The target is a helix-turn-helix domain from Pasteurellaceae. Its site spans neighbouring helices and a connecting loop, and the binder is an antibody Fv.

Target sequence: MRISDRLKQILGVKGMSIKEFSELTGISYRSAMNYLNERRYPNVEGLVKIHKALGIGITWLLTGKGVMFQSTM

Starting binder: VH: EVQLQQSGAELVRPGASVKLSCTASGFTVTDSAMHWVKQRPEQGLEWIGRILFRNGNTRYAPKFQDKATITADTSSNTAYLQLSSLTSEDTAVYYCTRAHHRSGLGLDYWGQGTTLTVSS VL: DIQMTQTTSSLSASLGDRVTISCRASQDIGIALNWYQQKPDGTVKLLIYYSSNLASGVPSRFSGSGSGTDYSLTISNLEQEDIATYFCQQDLDYPLTFGGGTKVEIK

Backbone model:
Amino acid sequence: MRISDRLKQILGVKGMSIKEFSELTGISYRSAMNYLNERRYPNVEGLVKIHKALGIGITWLLTGKGVMFQSTM
Amino acid sequence: EVQLQQSGAELVRPGASVKLSCTASGFTVTDSAMHWVKQRPEQGLEWIGRILFRNGNTRYAPKFQDKATITADTSSNTAYLQLSSLTSEDTAVYYCTRAHHRSGLGLDYWGQGTTLTVSS
Amino acid sequence: DIQMTQTTSSLSASLGDRVTISCRASQDIGIALNWYQQKPDGTVKLLIYYSSNLASGVPSRFSGSGSGTDYSLTISNLEQEDIATYFCQQDLDYPLTFGGGTKVEIK
């Protein structure tokens, strides 16, 4: 699975629209769409925004290994 | 294999309530959302709402906020759509459908549909 | 709410034809567009997600394109089994909304 596939999985598991993802993370929905279609990878700032807003494990997002959600969520 | 098995056709009177069911098999339901879609010939497809099996969290289209109640029983892998104060406008086919795939909110598996007829 | 419009409600084509179905959004939805096939018996399946991605098990003769407000589903070589109604749907924002459908028939 690619990073974009794991991002799509987050939306599905959380029942979250692209607009909601954008609002919660602070990532513009144009950037969010580009991440989801793999036109662009999230930079370090984008990864931190996703982690902080949604409790996503960065290692899991990048590699598929480890936990999808941090236990604090 | 993934399957969504819906309850059978219903014939009900105006003013009554009905509860439709959708039983999932072939996947882990706690990783997914169940969506409900209404289809009338002249209205096309209308999204009603969805429930997350993990925590029971729901979302509804505004049009259905006071008409529909979506619930789920994770132990039986079953989601329910309850419709209240039925009128002829509620006569339709109702589908349950899954969103769990890497397609985001793409609805990748659909039940067979349940026909509801509201007749005086 | 985001309105989805399929102005062509039905079309007829011959086996082997290239068929294009159009869909328009009431606002810019980027790539947040899905396509579904509903067979005459009521069976529905996902064909295309995020404007152009082919869903698992869908024949390669199906393709999707478009961005912004204008989208197309193309069947490159129409087959008998492609008799169905095709719906577009946006997933940018709730409520999820569908186009009115385009019925494809064989001449």
């Amino acid at each position: 699975m690619r990073i974009s596939d794991r991002l799509k999985q987050i939306l599905g598991v959380k029942g979250m629209s692209i607009k909601e993802f954008s609002e919660l993370t602070g990532i513009s929905y144009r950037s969010a769409m580009n991440y989801l279609n793999e036109r662009r990878y999230p930079n370090v700032e984008g990864l931190v925004k996703i982690h902080k807003a949604l409790g996503i494990g960065i290692t899991w997002l990048l590699t598929g290994k480890g936990v999808m959600f941090q236990s604090t969520m | 294999e993934v399957q969504l098995q819906q309850s059978g056709a219903e014939l009900v009177r105006p003013g009554a309530s009905v509860k439709l069911s959708c039983t999932a098999s072939g996947f882990t339901v706690t990783d997914s959302a169940m969506h409900w879609v209404k289809q009338r010939p002249e209205q096309g497809l209308e999204w009603i709402g969805r429930i997350l099996f993990r925590n029971g969290n729901t979302r509804y289209a505004p049009k259905f906020q006071d008409k529909a109640t979506i619930t789920a029983d994770t132990s039986s892998n079953t989601a329910y759509l309850q419709l209240s104060s039925l009128t002829s406008e509620d006569t339709a086919v109702y589908y349950c459908t899954r969103a769990h795939h890497r397609s985001g909110l793409g609805l990748d598996y659909w039940g067979q549909g349940t026909t509801l007829t509201v007749s005086s | 709410d985001i309105q989805m419009t399929q102005t062509t409600s039905s079309l007829s084509a011959s086996l082997g034809d290239r068929v294009t179905i159009s869909c328009r959004a009431s606002q810019d939805i980027g790539i947040a567009l899905n396509w579904y096939q509903q067979k005459p018996d009521g069976t529905v399946k996902l064909l295309i997600y995020y404007s152009s991605n082919l869903a698992s098990g869908v024949p390669s003769r199906f393709s999707g394109s478009g961005s912004g407000t204008d989208y197309s589903l193309t069947i490159s070589n129409l087959e008998q089994e492609d008799i169905a109604t095709y719906f577009c749907q946006q997933d940018l924002d709730y409520p999820l909304t569908f186009g009115g459908g385009t019925k494809v028939e064989i001449k």

All structures and outcomes here are computed, and none is measured. Numbering runs sequentially along each chain. Binder residues are marked heavy or light, and all others belong to the target. Each step is compared with the current lead, initially the starting binder.

Light D28, in CDR-L1, has no steady target contact. If we introduce light D28→Y, should we expect improvement? No, expect no meaningful change. The tyrosine hydrogen-bonds to R30 and packs on R30 and M33, while light Y94 stops packing on G15. The added contacts bring no clear benefit, and the mutation is dropped.

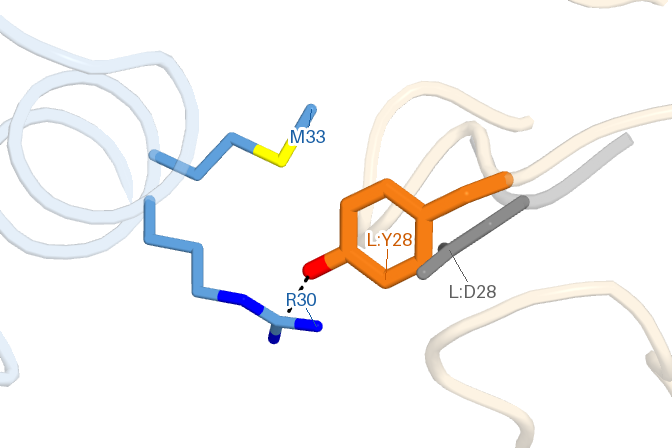
Light D28→Y with target R30 and M33; close-ups show the old side chain gray, the new one orange and target residues blue. Throughout, dashed lines are the polar contacts of just the one model drawn; the discussion ignores those that don't recur across predictions.

Light Y49, in the framework, grazes K8. Would light Y49→P hurt the binder's grip? Yes, predicted binding weakens sharply, and no reliable pose emerges. Proline may distort the backbone leading into CDR-L2.

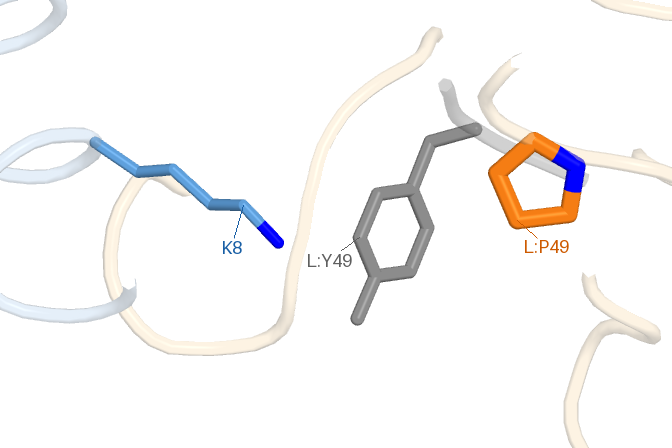
Light Y49→P with target K8.

Light D91, in CDR-L3, just brushes S17 and I18. Up, down or flat: how does light D91→E affect predicted binding? Up, and this becomes the current lead. The longer side chain has the same faint contacts, so they do not explain the gain.

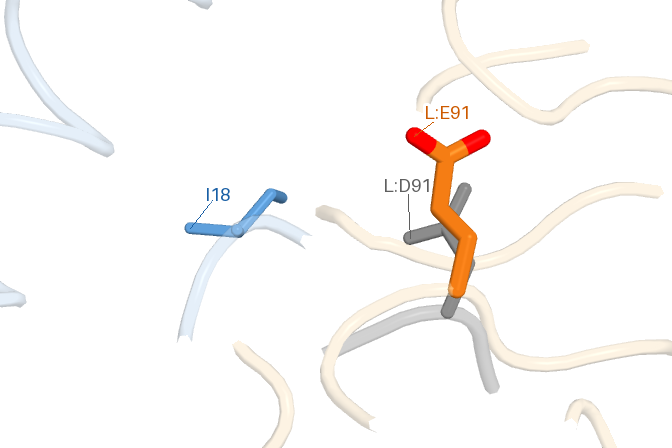
Light D91→E with target I18.

Light L92, also in CDR-L3, packs on I18 and forms backbone hydrogen bonds with I18 and K19. Should we expect light L92→D to improve the binder? No, expect a decline. Aspartate keeps the K19 bond and both packs on and hydrogen-bonds to Y29, but loses I18. Heavy H101 also stops packing on Q9. A charged group probably suits this hydrophobic patch poorly.

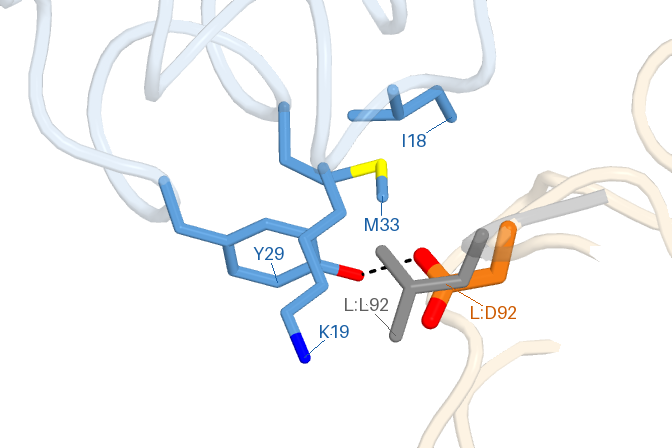
Light L92→D with target I18, K19, Y29 and M33.

Light D93 packs against K19 and forms a salt bridge with it. Would light D93→Y loosen the grip? Yes, predicted binding falls steeply. The variant finds no dependable pose, plausibly because a bulky, neutral ring cannot replace the charge pair.

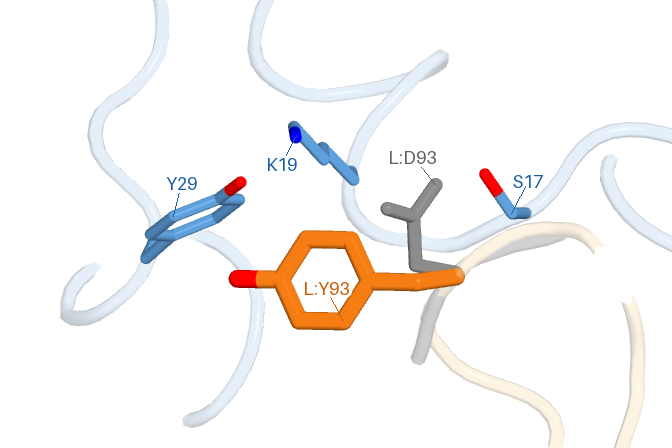
Light D93→Y, laid onto the earlier design's pose, with target S17, K19 and Y29.

Light E91 only skims S17 and I18. Does light E91→A send predicted binding up, down or flat? Far down. Alanine still grazes I18, so the contacts say little about why. A polar side chain here may help support CDR-L3.

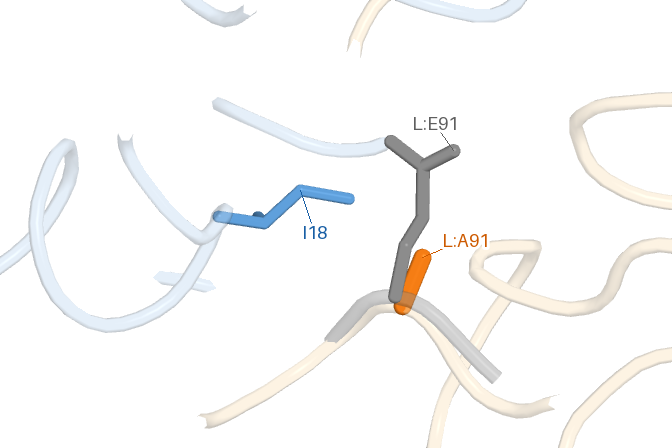
Light E91→A with target I18.

Light Y50, in CDR-L2, rests on K8 and L36. If we introduce light Y50→T, should we expect improvement? No, expect a large decline, with no trustworthy pose. Threonine is probably too short to cover the leucine and the lysine's hydrocarbon stem.

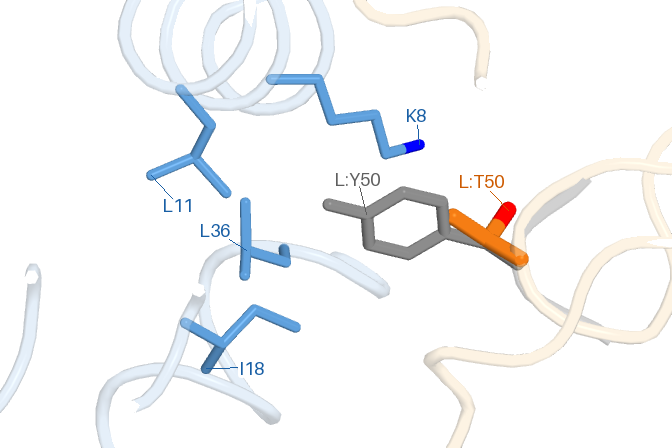
Light Y50→T, laid onto the earlier design's pose, with target K8, L11, I18 and L36.

Heavy H101, in CDR-H3, packs on Q9 and shares a backbone hydrogen bond with it. Light D28 has no steady partner, and light L92 holds I18 and K19. Would heavy H101→Y, light D28→Y and light L92→F together hurt the grip? No, they are predicted to improve it, and all three enter the current lead.

Heavy Y101 gives up the backbone bond but packs on Q9, G12 and V13, while light Y28 brushes R30 and M33. Light F92 keeps both backbone bonds and packs on I18, K19, Y29 and M33. Heavy-chain packing around K14 and G15 thins. Broader aromatic coverage may explain the gain, though this step cannot divide the credit.

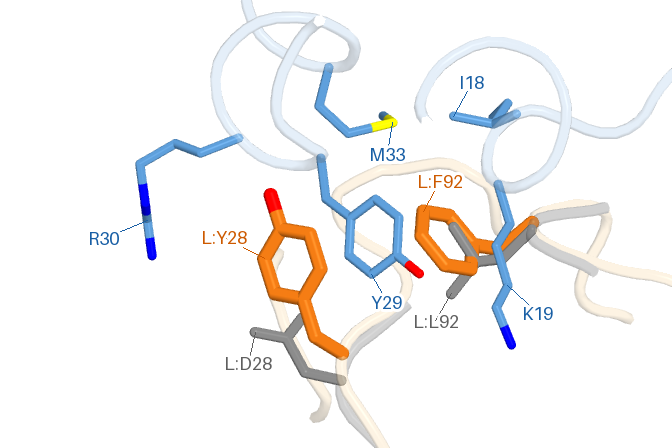
Light L92→F and light D28→Y with target I18, K19, Y29, R30 and M33.

Heavy R54, in CDR-H2, grazes V13 and F69, while heavy Y101 and light F92 pack as just described. Up, down or flat: what do heavy R54→S, heavy Y101→I and light F92→L do to predicted binding? Sharply down. The serine has no steady contact, the isoleucine merely skims K8 and Q9, and the leucine loses packing on K19 and M33. Heavy L52 and light Y28 gain contacts, apparently too little to offset three smaller side chains.

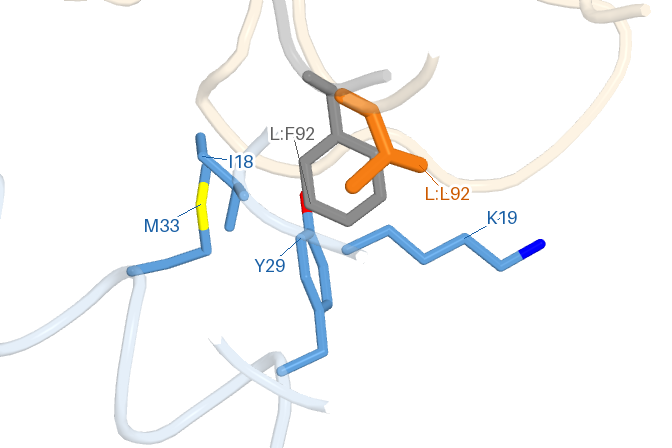
Light F92→L with target I18, K19, Y29 and M33.

Light F92 spans I18, K19, Y29 and M33. Should we expect light F92→L alone to help? No, expect a decline. Leucine keeps the K19 backbone bond and adds one to S17, which heavy L105 now also touches, but it packs only on I18. This isolates a benefit of phenylalanine, probably its wider reach across the patch.

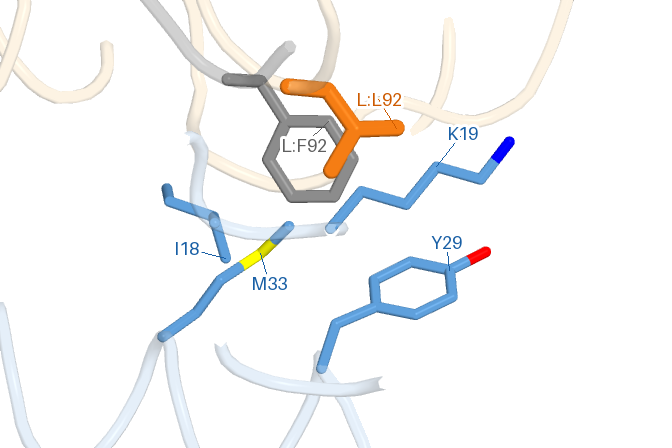
Light F92→L with target I18, K19, Y29 and M33.

Heavy R54 brushes V13 and F69, heavy Y101 covers Q9, G12 and V13, and light L33 in CDR-L1 has no steady contact. Would heavy R54→S, heavy Y101→I and light L33→P weaken the grip? Yes, severely in the prediction, leaving no credible pose. Proline may disrupt the loop's base, but the two heavy mutations could also be responsible.

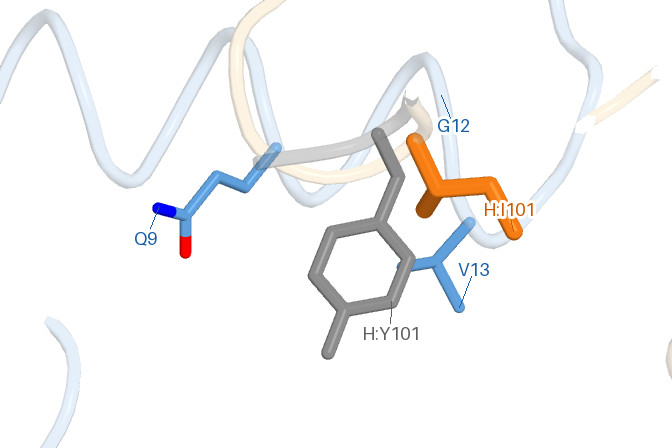
Heavy Y101→I, laid onto the earlier design's pose, with target Q9, G12 and V13.

Light E91 now grazes only I18. Is predicted binding up, down or flat with light E91→N? Up, and asparagine joins the current lead. Its own contact stays faint, but heavy L105 gains packing on L11 and G12, and light Y28 on target Y29. The effect may be indirect, through how the loops settle, and it suggests that no negative charge is needed here.

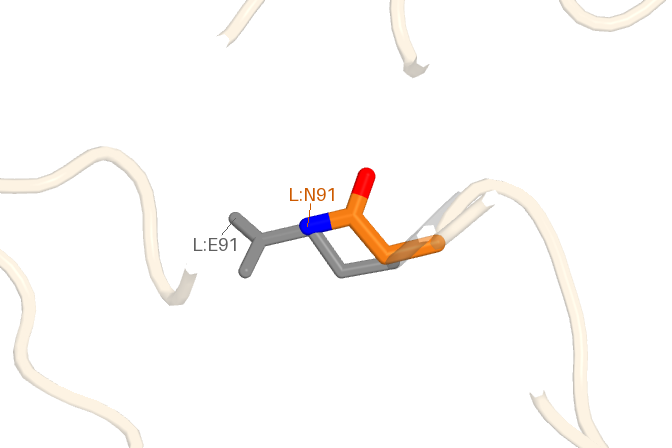
Light E91→N, with no target residue close enough to draw.

Heavy S103, in CDR-H3, has no steady target contact. If we introduce heavy S103→R, should we expect improvement? No, expect a steep decline, with no convincing pose. No lost contact explains it, though a long, charged side chain might crowd the loop.

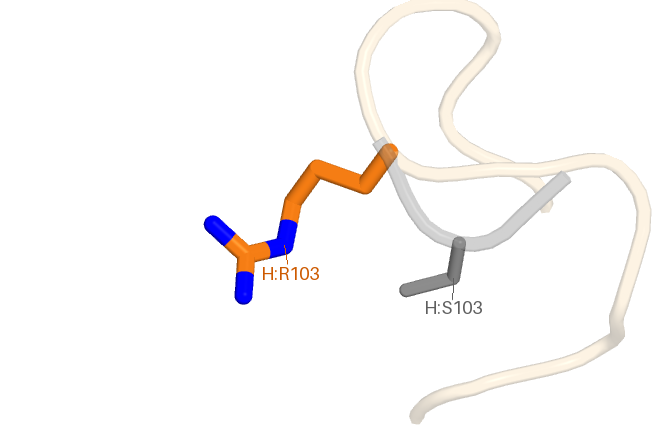
Heavy S103→R, with no target residue close enough to draw.

Heavy L52 in CDR-H2 packs on G15, heavy L105 in CDR-H3 on L11 and G12, and light Y28 on target Y29. Would heavy L52→Y, heavy L105→S and light Y28→Q hurt the grip? Yes, predicted binding is much weaker. The new tyrosine packs on V13 and K14, the serine only brushes K8 and G12, and the glutamine holds nothing steadily. Heavy R50 gains a salt bridge to E20, but other residues lose packing on K8, V13 and N37. Lost hydrophobic contact is a plausible cause, though no mutation is isolated.

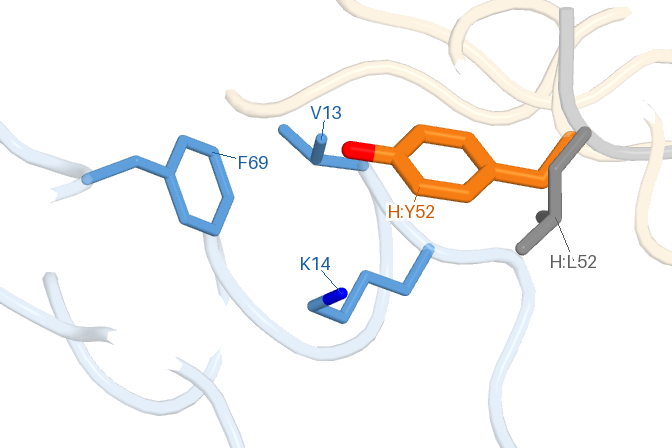
Heavy L52→Y, with the old binder laid onto the new pose, beside target V13, K14 and F69.

Heavy H100 has no steady contact, heavy Y101 now lies on M1, K8 and Q9, and light I31 in CDR-L1 packs on M33 and N37. Up, down or flat: how do heavy H100→D, heavy Y101→H and light I31→F affect predicted binding? Far down. The aspartate finds no partner, the histidine keeps only Q9, and the phenylalanine trades N37 for R39. Heavy R54 also loses V13, and light F92 loses M33. Thinner packing may be the cause, with blame unassigned.

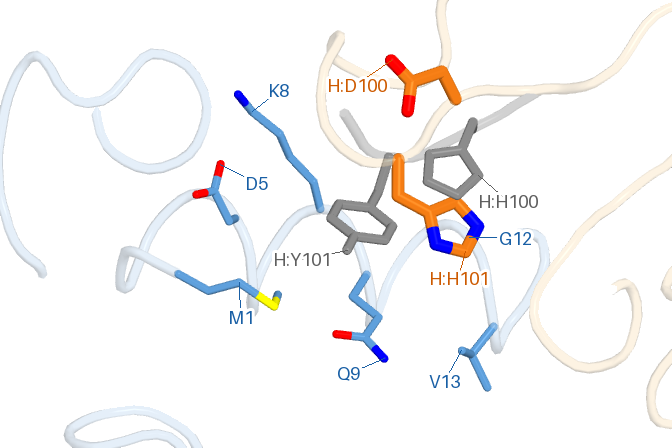
Heavy Y101→H and heavy H100→D with target M1, D5, K8, Q9, G12 and V13.

Heavy Y101 packs on M1, K8 and Q9. Should we expect heavy Y101→H alone to improve the binder? No, expect a large decline. Histidine retains K8 and Q9 but loses M1. Tyrosine itself therefore matters, probably because its larger ring covers more of this surface.

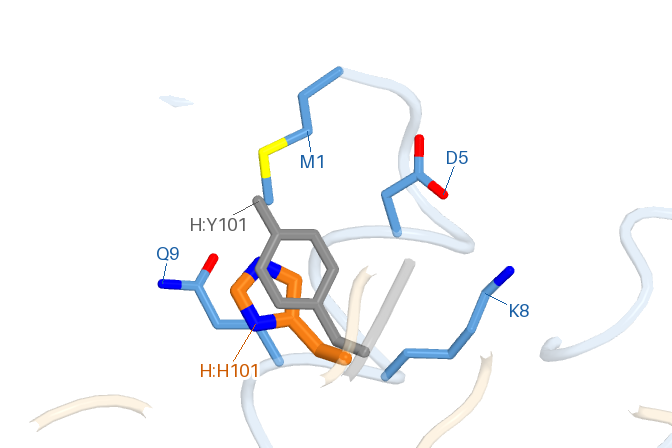
Heavy Y101→H with target M1, D5, K8 and Q9.

The best design is the current lead, carrying heavy H101→Y with light D28→Y, D91→N and L92→F. It is predicted to bind far better than the start, with a confidently modelled interface.

Final binder: VH: EVQLQQSGAELVRPGASVKLSCTASGFTVTDSAMHWVKQRPEQGLEWIGRILFRNGNTRYAPKFQDKATITADTSSNTAYLQLSSLTSEDTAVYYCTRAHYRSGLGLDYWGQGTTLTVSS VL: DIQMTQTTSSLSASLGDRVTISCRASQYIGIALNWYQQKPDGTVKLLIYYSSNLASGVPSRFSGSGSGTDYSLTISNLEQEDIATYFCQQNFDYPLTFGGGTKVEIK

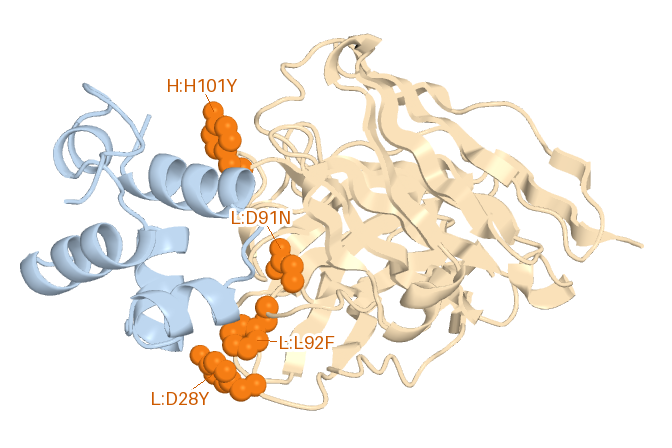
The final complex, with the target pale blue, the binder pale orange and side chains that differ from the start as orange spheres.

The predictions favor aromatic rings at three positions: tyrosine at heavy 101 against M1, K8 and Q9, tyrosine at light 50 against K8, L36 and N37, and phenylalanine at light 92 across I18, K19, Y29 and M33. They also favor aspartate at light 93, paired with K19, and a polar residue at light 91, where asparagine does best among those tried. Light Y28 shows no clear benefit alone.

The modelled interface also uses hydrogen bonds from heavy R50 and light Y94 to the G15 backbone, a salt bridge from heavy R59 to E20, and hydrophobic packing by heavy L105 and light I31, though none is tested singly. The predictions argue against shrinking the three rings, and against aspartate at light 92, tyrosine at light 93, alanine at light 91, proline at light 49 and arginine at heavy 103.